User: What surface does this minibinder cover on its target, an ABC transporter-related protein from Bacillota?

Target: MSFPVEINNLGFRFPSNSSDLLQNINLKVKEGEVLAIVGLSGCGKSTLCYCISGIIPLIKQGVMEGEVLINGRSTQELSLSQIATNLGIVFQNPETQLFSPTVEDEIAFGPENLCFARDAIEKRVDESLKKVGMEQQRYKNPHHLSGGQKQLIALASVLSLNPKILIFDEAMSKLDPDGKKMIKDLIIDLKNEGRTIIMVEHDMANLNIADRVKLLDGGKLTDFTGSL

Starting binder: SEVDRKIAAAEKKEAALIKAWGVHDDARLASDDGEEVDRNQAIIERLYDMMVVVHLRLAALRNERRRINGLPPIKNQ

Predicted structure:
């Protein structure tokens, strides 16, 4: 059985704190699964995402117990570049992830920094745009797009690195209903391609596309029973 | 050499990004103002994306240096 993401006895607290923010977290995410993690604001969801993405411990330090495995390798043994080729994150506010003058440039940024040949970069841009349905927006300024379209471009930029694991960190929370539908439809398409997806959410309406739902409460991860 | 200069420039940029990330994360954690919290959160997310890109560039440049020196590449570094 394959687990692209595996969390074993994870505990974490910031250095200045005397009590753990995360306590004995255990989780195995199956290949091709859409897993939702729900919880109230301040319950540690972002901290858990930091642990899975390698921000903790690679950039932000603290007291960490246990381990997070990405494709069987501990995040403590990996560099950010090794994690990023396997795992990408779509954050809550797309304005902060978009900085290039055109949509094309935004998506090309990662592959260019990997020093791909020009034709390989062009192919990655084409494929990523097609994946998110934004081919017609290729030469537009990303800041002129709708919120939902901005998130699709942020996702396309992540997809240009071809990660098989995706985290959506409250990626729909700032979107109107049309934008939420765009992202949900795409998550379903990505799942059908065999990608493994973790959604961090607090809105119950967004859970309908998940295969499994876990509750993060009081620093502990348990089965979700239907209400927050 | 040119590849060595590119590596040193990328390492300097990496160090600056890590420092900036920490400054804004500390500011976010210390603030009671929702708009200030949101602003700093947005900045740290952007800095994370830039750090990922710099790390990927460093891996590529270090393998270029290995190739120039007649060494096999290190995959997924």
């Amino acid at each position: 059985m394959s687990f692209p993401v595996e969390i074993n006895n994870l505990g974490f607290r910031f250095p200045s704190n005397s009590s753990d923010l995360l306590q004995n977290i255990n989780l195995k995410v199956k290949e091709g699964e859409v897993l939702a993690i729900v919880g109230l604001s301040g319950c540690g969801k972002s901290t858990l995402c930091y642990c899975i993405s390698g921000i903790i411990p690679l950039i932000k330090q603290g007291v960490m117990e246990g381990e997070v495995l990405i494709n069987g390798r501990s995040t403590q043994e990996l560099s950010l570049s090794q994690i990023a080729t396997n795992l990408g994150i779509v954050f809550q506010n797309p304005e902060t992830q978009l900085f290039s003058p055109t949509v094309e440039d935004e998506i090309a940024f990662g592959p260019e920094n990997l020093c791909f040949a020009r034709d390989a970069i062009e192919k990655r841009v084409d494929e990523s745009l097609k994946k998110v349905g934004m081919e017609q927006q290729r030469y537009k300024n990303p800041h002129h797009l709708s919120g939902g379209q901005k998130q699709l471009i942020a996702l396309a930029s992540v997809l240009s690195l071809n990660p098989k694991i995706l985290i959506f960190d409250e990626a729909m929370s700032k979107l109107d209903p049309d934008g939420k539908k765009m992202i949900k439809d795409l998550i379903i398409d990505l799942k059908n391609e065999g990608r493994t997806i973790i959604m961090v959410e607090h809105d119950m309406a967004n859970l309908n596309i998940a295969d499994r739902v876990k509750l993060l409460d009081g620093g502990k991860l348990t089965d979700f029973t239907g209400s927050l | 050499s040119e590849v060595d200069r590119k590596i040193a420039a990328a390492e300097k940029k990496e160090a600056a990004l890590i420092k900036a990330w920490g400054v804004h994360d500390d500011a976010r954690l210390a603030s009671d103002d929702g708009e200030e919290v949101d602003r700093n959160q947005a900045i740290i997310e952007r800095l994370y994306d830039m750090m990922v890109v710099v790390h990927l560039r460093l891996a590529a440049l270090r393998n270029e240096r290995r190739r120039i020196n007649g060494l096999p590449p290190i995959k997924n570094q």

Reply: It covers a largely hydrophobic stretch including target I55, I59, L80, F91, L114 and L161, bordered by polar residues such as K60, S81 and N113. Binder helix 2 supplies most contacts, while helix 1 sits by target I59 and K60. The structures are modeled, so every binding effect is a prediction, not a measurement. Each variant is compared with the template, the best design so far.

User: What does N76H do in the binder's terminal loop?

Reply: N76 only grazes target Q82 and T85. The variant ranks about the same, so the template stays. Histidine rests against Q82, apparently adding little.

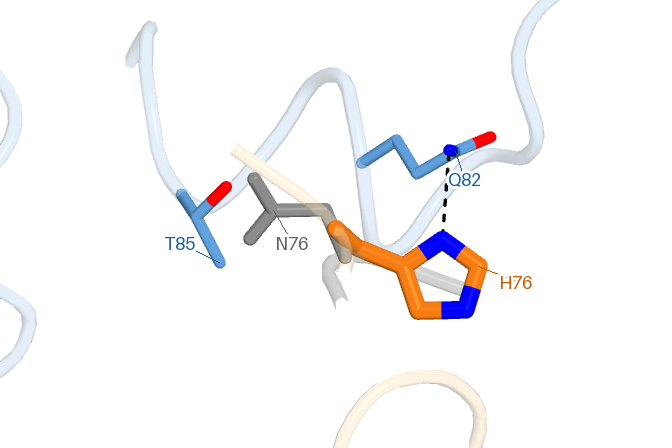
N76H near target Q82 and T85, with the old side chain gray, the new one orange and target residues blue. Here and below, any dashes link polar atoms that lie close in one sampled model; some don't hold up in repeat predictions, and the text doesn't count them.

User: And M51I with V53G, in helix 2?

Reply: M51 contacts target I59, and V53 lies against target F109 and N113. The pair ranks better and becomes the template. I51 keeps its neighbor, while G53 makes little contact. Target N113 now meets binder L56 and forms a backbone hydrogen bond with binder R57. Removing bulk may let the helix settle closer, but neither change is isolated.

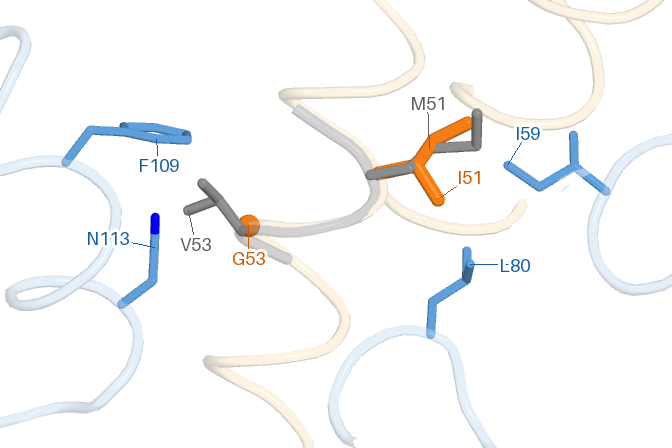
M51I and V53G with target I59, L80, F109 and N113.

User: What about L56S with A59L, farther along that helix?

Reply: L56 nestles among target S81, N113, L114 and L161, while A59 skims S81. Predicted binding is weaker, and both changes are dropped. S56 hydrogen-bonds through its backbone to S81, L59 finds no lasting partner, and binder R57 and A60 lose contacts. Losing leucine's hydrophobic bulk is a plausible cause, though A59L may contribute.

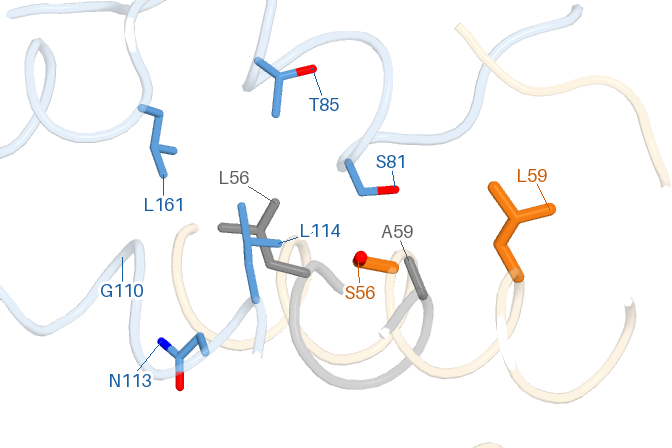
L56S and A59L near target S81, N113, L114 and L161.

User: How does L56V fare alone?

Reply: It replaces the same leucine, beside target L114 and L161. It ranks far worse and is discarded. The binder cannot be placed reliably, so there are no contacts to interpret. Valine is shorter and less suited to helices, which suggests that hydrophobicity alone is insufficient here.

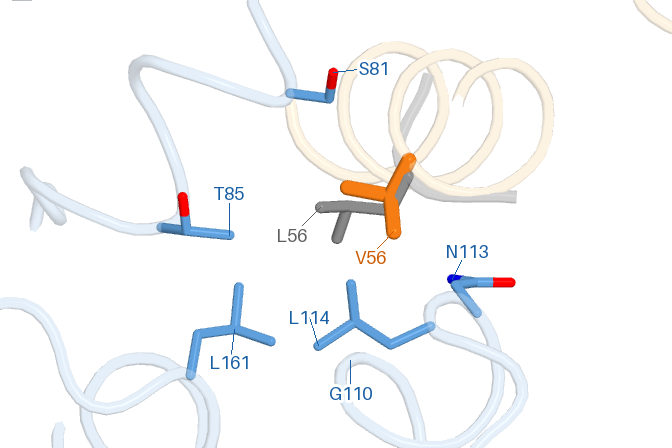
L56V with target S81, N113, L114 and L161.

User: What happens with E45G, earlier in helix 2?

Reply: E45 touches target F91 and T96, hydrogen-bonding to the latter. The predicted effect is neutral, and glutamate stays. Glycine hardly reaches F91, but a new salt bridge between binder D38 and target K174 may compensate.

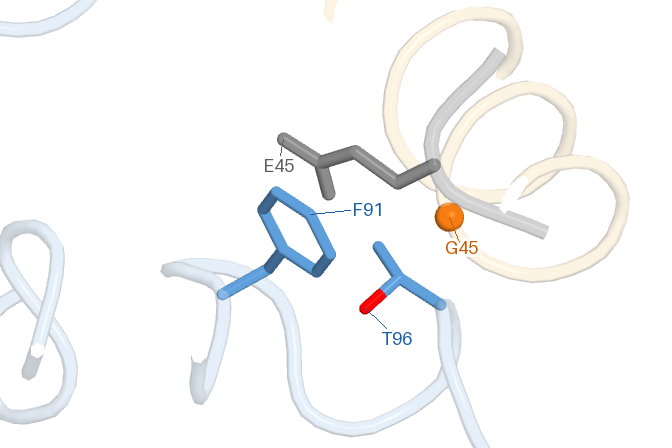
E45G beside target F91 and T96.

User: And E45D?

Reply: This shortens the side chain facing target F91 and T96 while preserving its charge. It is expected to help and joins the template. Aspartate retains the F91 contact without the T96 hydrogen bond in this model. A shorter, less flexible side chain may fit more easily, but the contacts do not explain the gain.

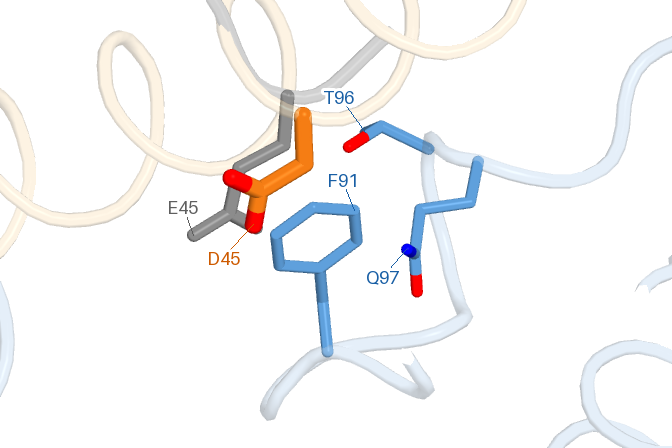
E45D beside target F91, T96 and Q97.

User: What does H55S do in helix 2?

Reply: H55 leans against target L80 and S81. The change is computed to be favorable and is carried forward. Serine keeps both neighbors and adds a hydrogen bond to the S81 backbone, probably because its short reach suits this close approach.

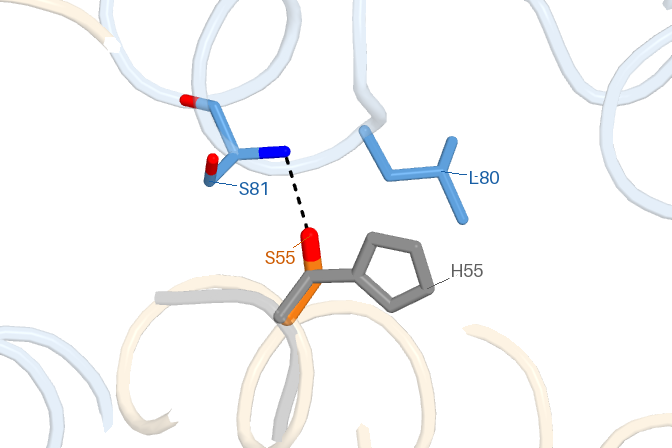
H55S next to target L80 and S81.

User: How about G22N in helix 1 with D49R in helix 2?

Reply: G22 has no consistent target partner, and D49 only brushes target F91, Q97 and F109. The predicted effect is positive, so both enter the template. N22 hydrogen-bonds to the target's I59 backbone. R49 contacts target F99, bonds to the backbones of Q97 and E106, and forms a salt bridge with E106. Binder D26 also regains a salt bridge with target K60, and binder L29 meets target F14. Better anchoring of helix 1 or removal of negative charge near E106 could each account for this.

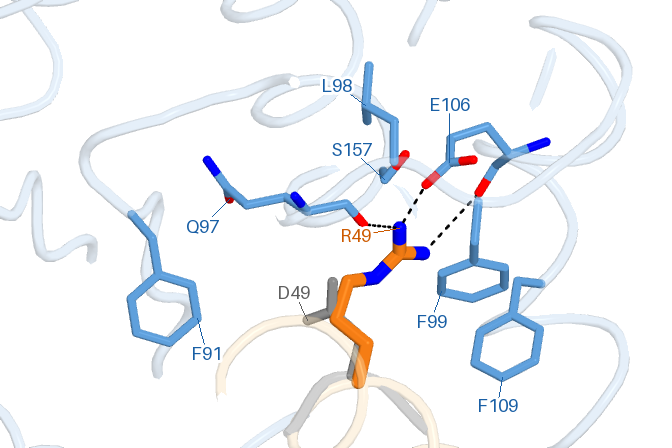
D49R among target Q97, F99, E106 and F109.

User: What if the binder then takes R49N?

Reply: That replaces the arginine engaging target Q97, F99 and E106. The ranking is essentially unchanged, and R49 stays. Asparagine makes only faint contacts, so arginine's network appears dispensable. The preceding gain may owe more to N22 or to losing aspartate.

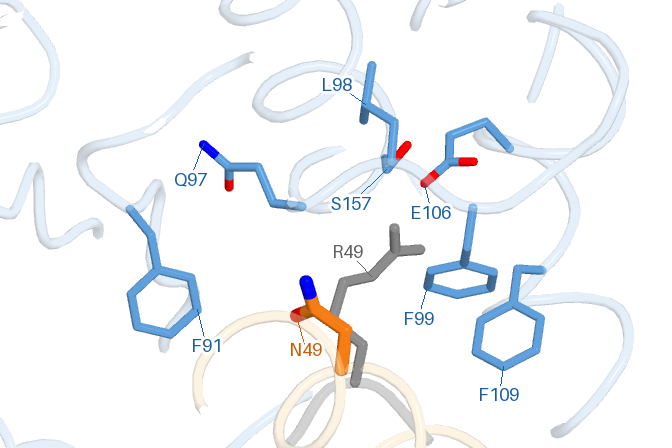
R49N among target F91, Q97, F99 and E106.

User: And R49E together with L56P?

Reply: R49 pairs with target E106, while L56 fills the site around target G110, L114 and L161. Predicted binding is much weaker, and the template stands. E49 touches target F109, P56 retains only S81 and L114, and binder S55 loses its hydrogen bond. Proline probably distorts the helix, and glutamate may repel E106, but their shares cannot be separated.

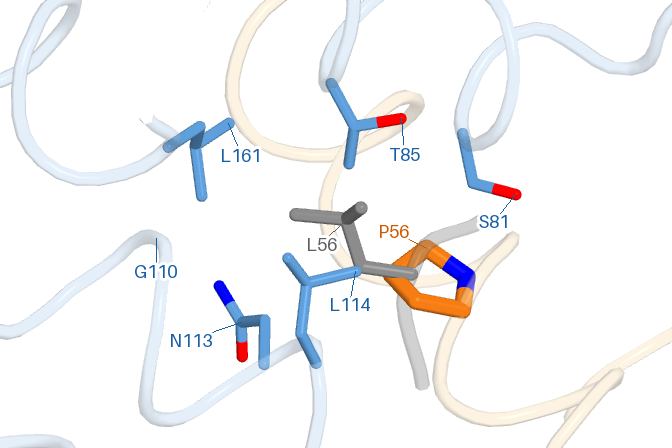
L56P with target S81, G110, L114 and L161.

User: What does A60F do, late in helix 2?

Reply: A60 sits against target C115. The variant ranks level with the template and is not kept. Phenylalanine meets that same residue, suggesting that its larger ring finds no additional pocket.

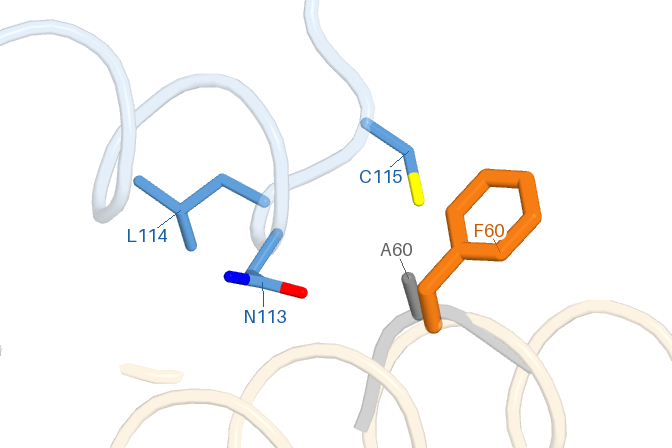
A60F near target N113, L114 and C115.

User: What about combining R49N with S55Q?

Reply: R49 reaches target Q97, F99 and E106, and S55 lies against target L80 and S81. The combination is expected to hurt and is set aside. N49 again makes little contact. Q55 bonds to the backbones of L80 and S81, but binder L56 loses target G110, and binder Y48 trades target I59 for L80. Since R49N alone is neutral, glutamine is the likelier cause, perhaps because its length shifts the helix.

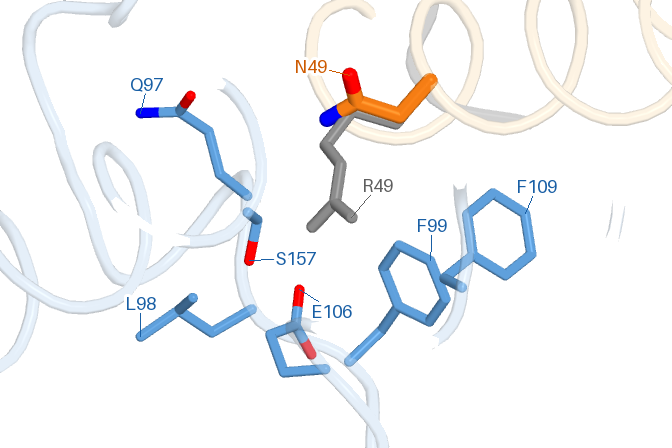
R49N with target Q97, F99, E106 and F109.

User: How do R46L and Y48M fare in helix 2?

Reply: R46 contacts target F99, and Y48 spans target I55, I59, I89 and F91. The pair ranks worse, leaving the template as it is. L46 still meets F99, but M48 reaches only I55 and I59, and binder D45 and V52 lose contacts too. The missing aromatic ring is a likely explanation, though it is not isolated.

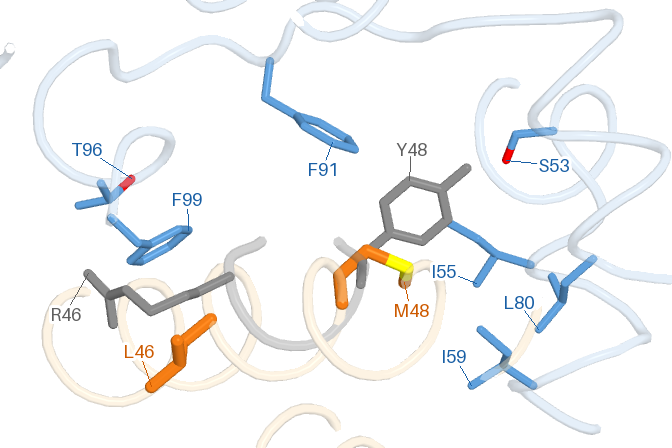
R46L and Y48M near target I55, I59, F91 and F99.

User: And I51W with G53T?

Reply: I51 touches target I59, while G53 just skims target F109 and N113. This is computed to be strongly unfavorable, and neither change is kept. W51 spreads over target L58, I59 and L80, T53 meets F109, and binder Y48 shifts from I59 to L80. Despite the new contacts, added bulk at either position may keep the helix from seating well.

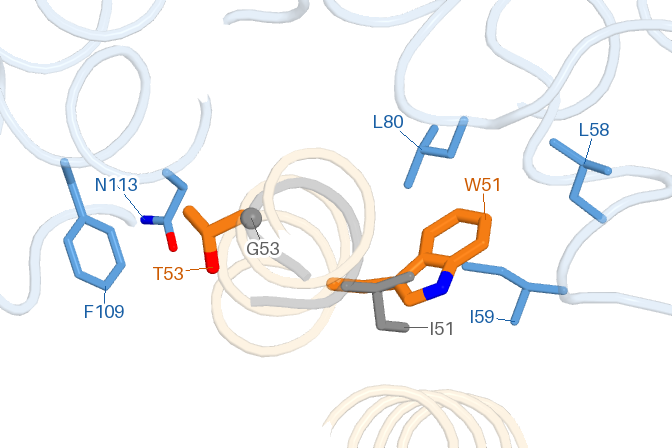
I51W and G53T with target L58, I59, L80, F109 and N113.

User: What about A42T in helix 2 with Q77S at the binder's tip?

Reply: A42 contacts target T96, and Q77 rests on target T85, bonding to its backbone. Predicted binding is about the same, so the template is retained. T42 keeps its partner, while S77 only grazes target R73 and N86. The terminal hydrogen bond seems to matter little, unless the changes offset each other.

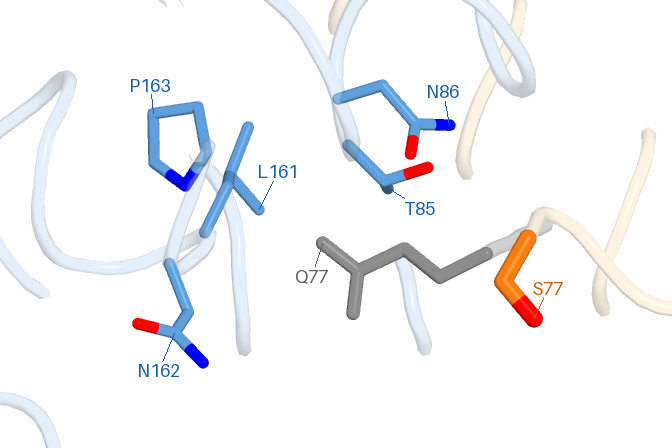
Q77S near target T85, N86 and N162.

User: What does D45V do?

Reply: In the current template, D45 touches target F91 and does hydrogen-bond to T96. The predicted effect is negligible, and aspartate stays. Valine contacts target F91 and Q97. A compact side chain that reaches F91 may matter more than charge, which also fits glutamate and glycine doing less well than aspartate.

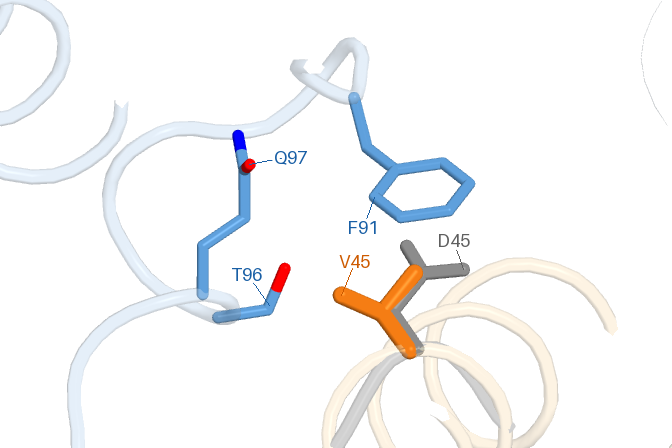
D45V beside target F91, T96 and Q97.

User: Which design ranks best overall?

Reply: The template carrying G22N, E45D, D49R, M51I, V53G and H55S. It ranks far better than the start, and its interface is predicted with confidence.

Final binder: SEVDRKIAAAEKKEAALIKAWNVHDDARLASDDGEEVDRNQAIIDRLYRMIVGVSLRLAALRNERRRINGLPPIKNQ

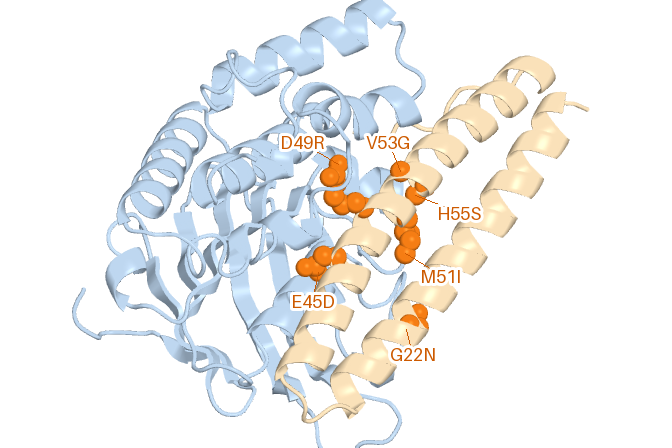
The final complex, with the target pale blue, the binder pale orange and side chains that differ from the start as orange spheres.

User: What does this target want from a binder?

Reply: The predictions favor a closely seated helix 2, with leucine at binder position 56 against target L114 and L161, and probably an aromatic ring at 48 across target I55, I89 and F91. Around these, they favor compact binder residues: serine at 55, aspartate or valine at 45, and isoleucine at 51 paired with glycine at 53.

Asparagine at binder position 22 does well alongside either arginine or asparagine at 49. In helix 1, W21 covers target Y50, I55 and I59, while binder D25 and D26 pair with target K60, although no variant tests those three positions. Changes at binder positions 42, 60, 76 and 77 make little predicted difference.

The predictions argue against shortening the binder's L56 or replacing it with proline and, less certainly, against negative charge at 49 and added bulk at 51, 53 or 55.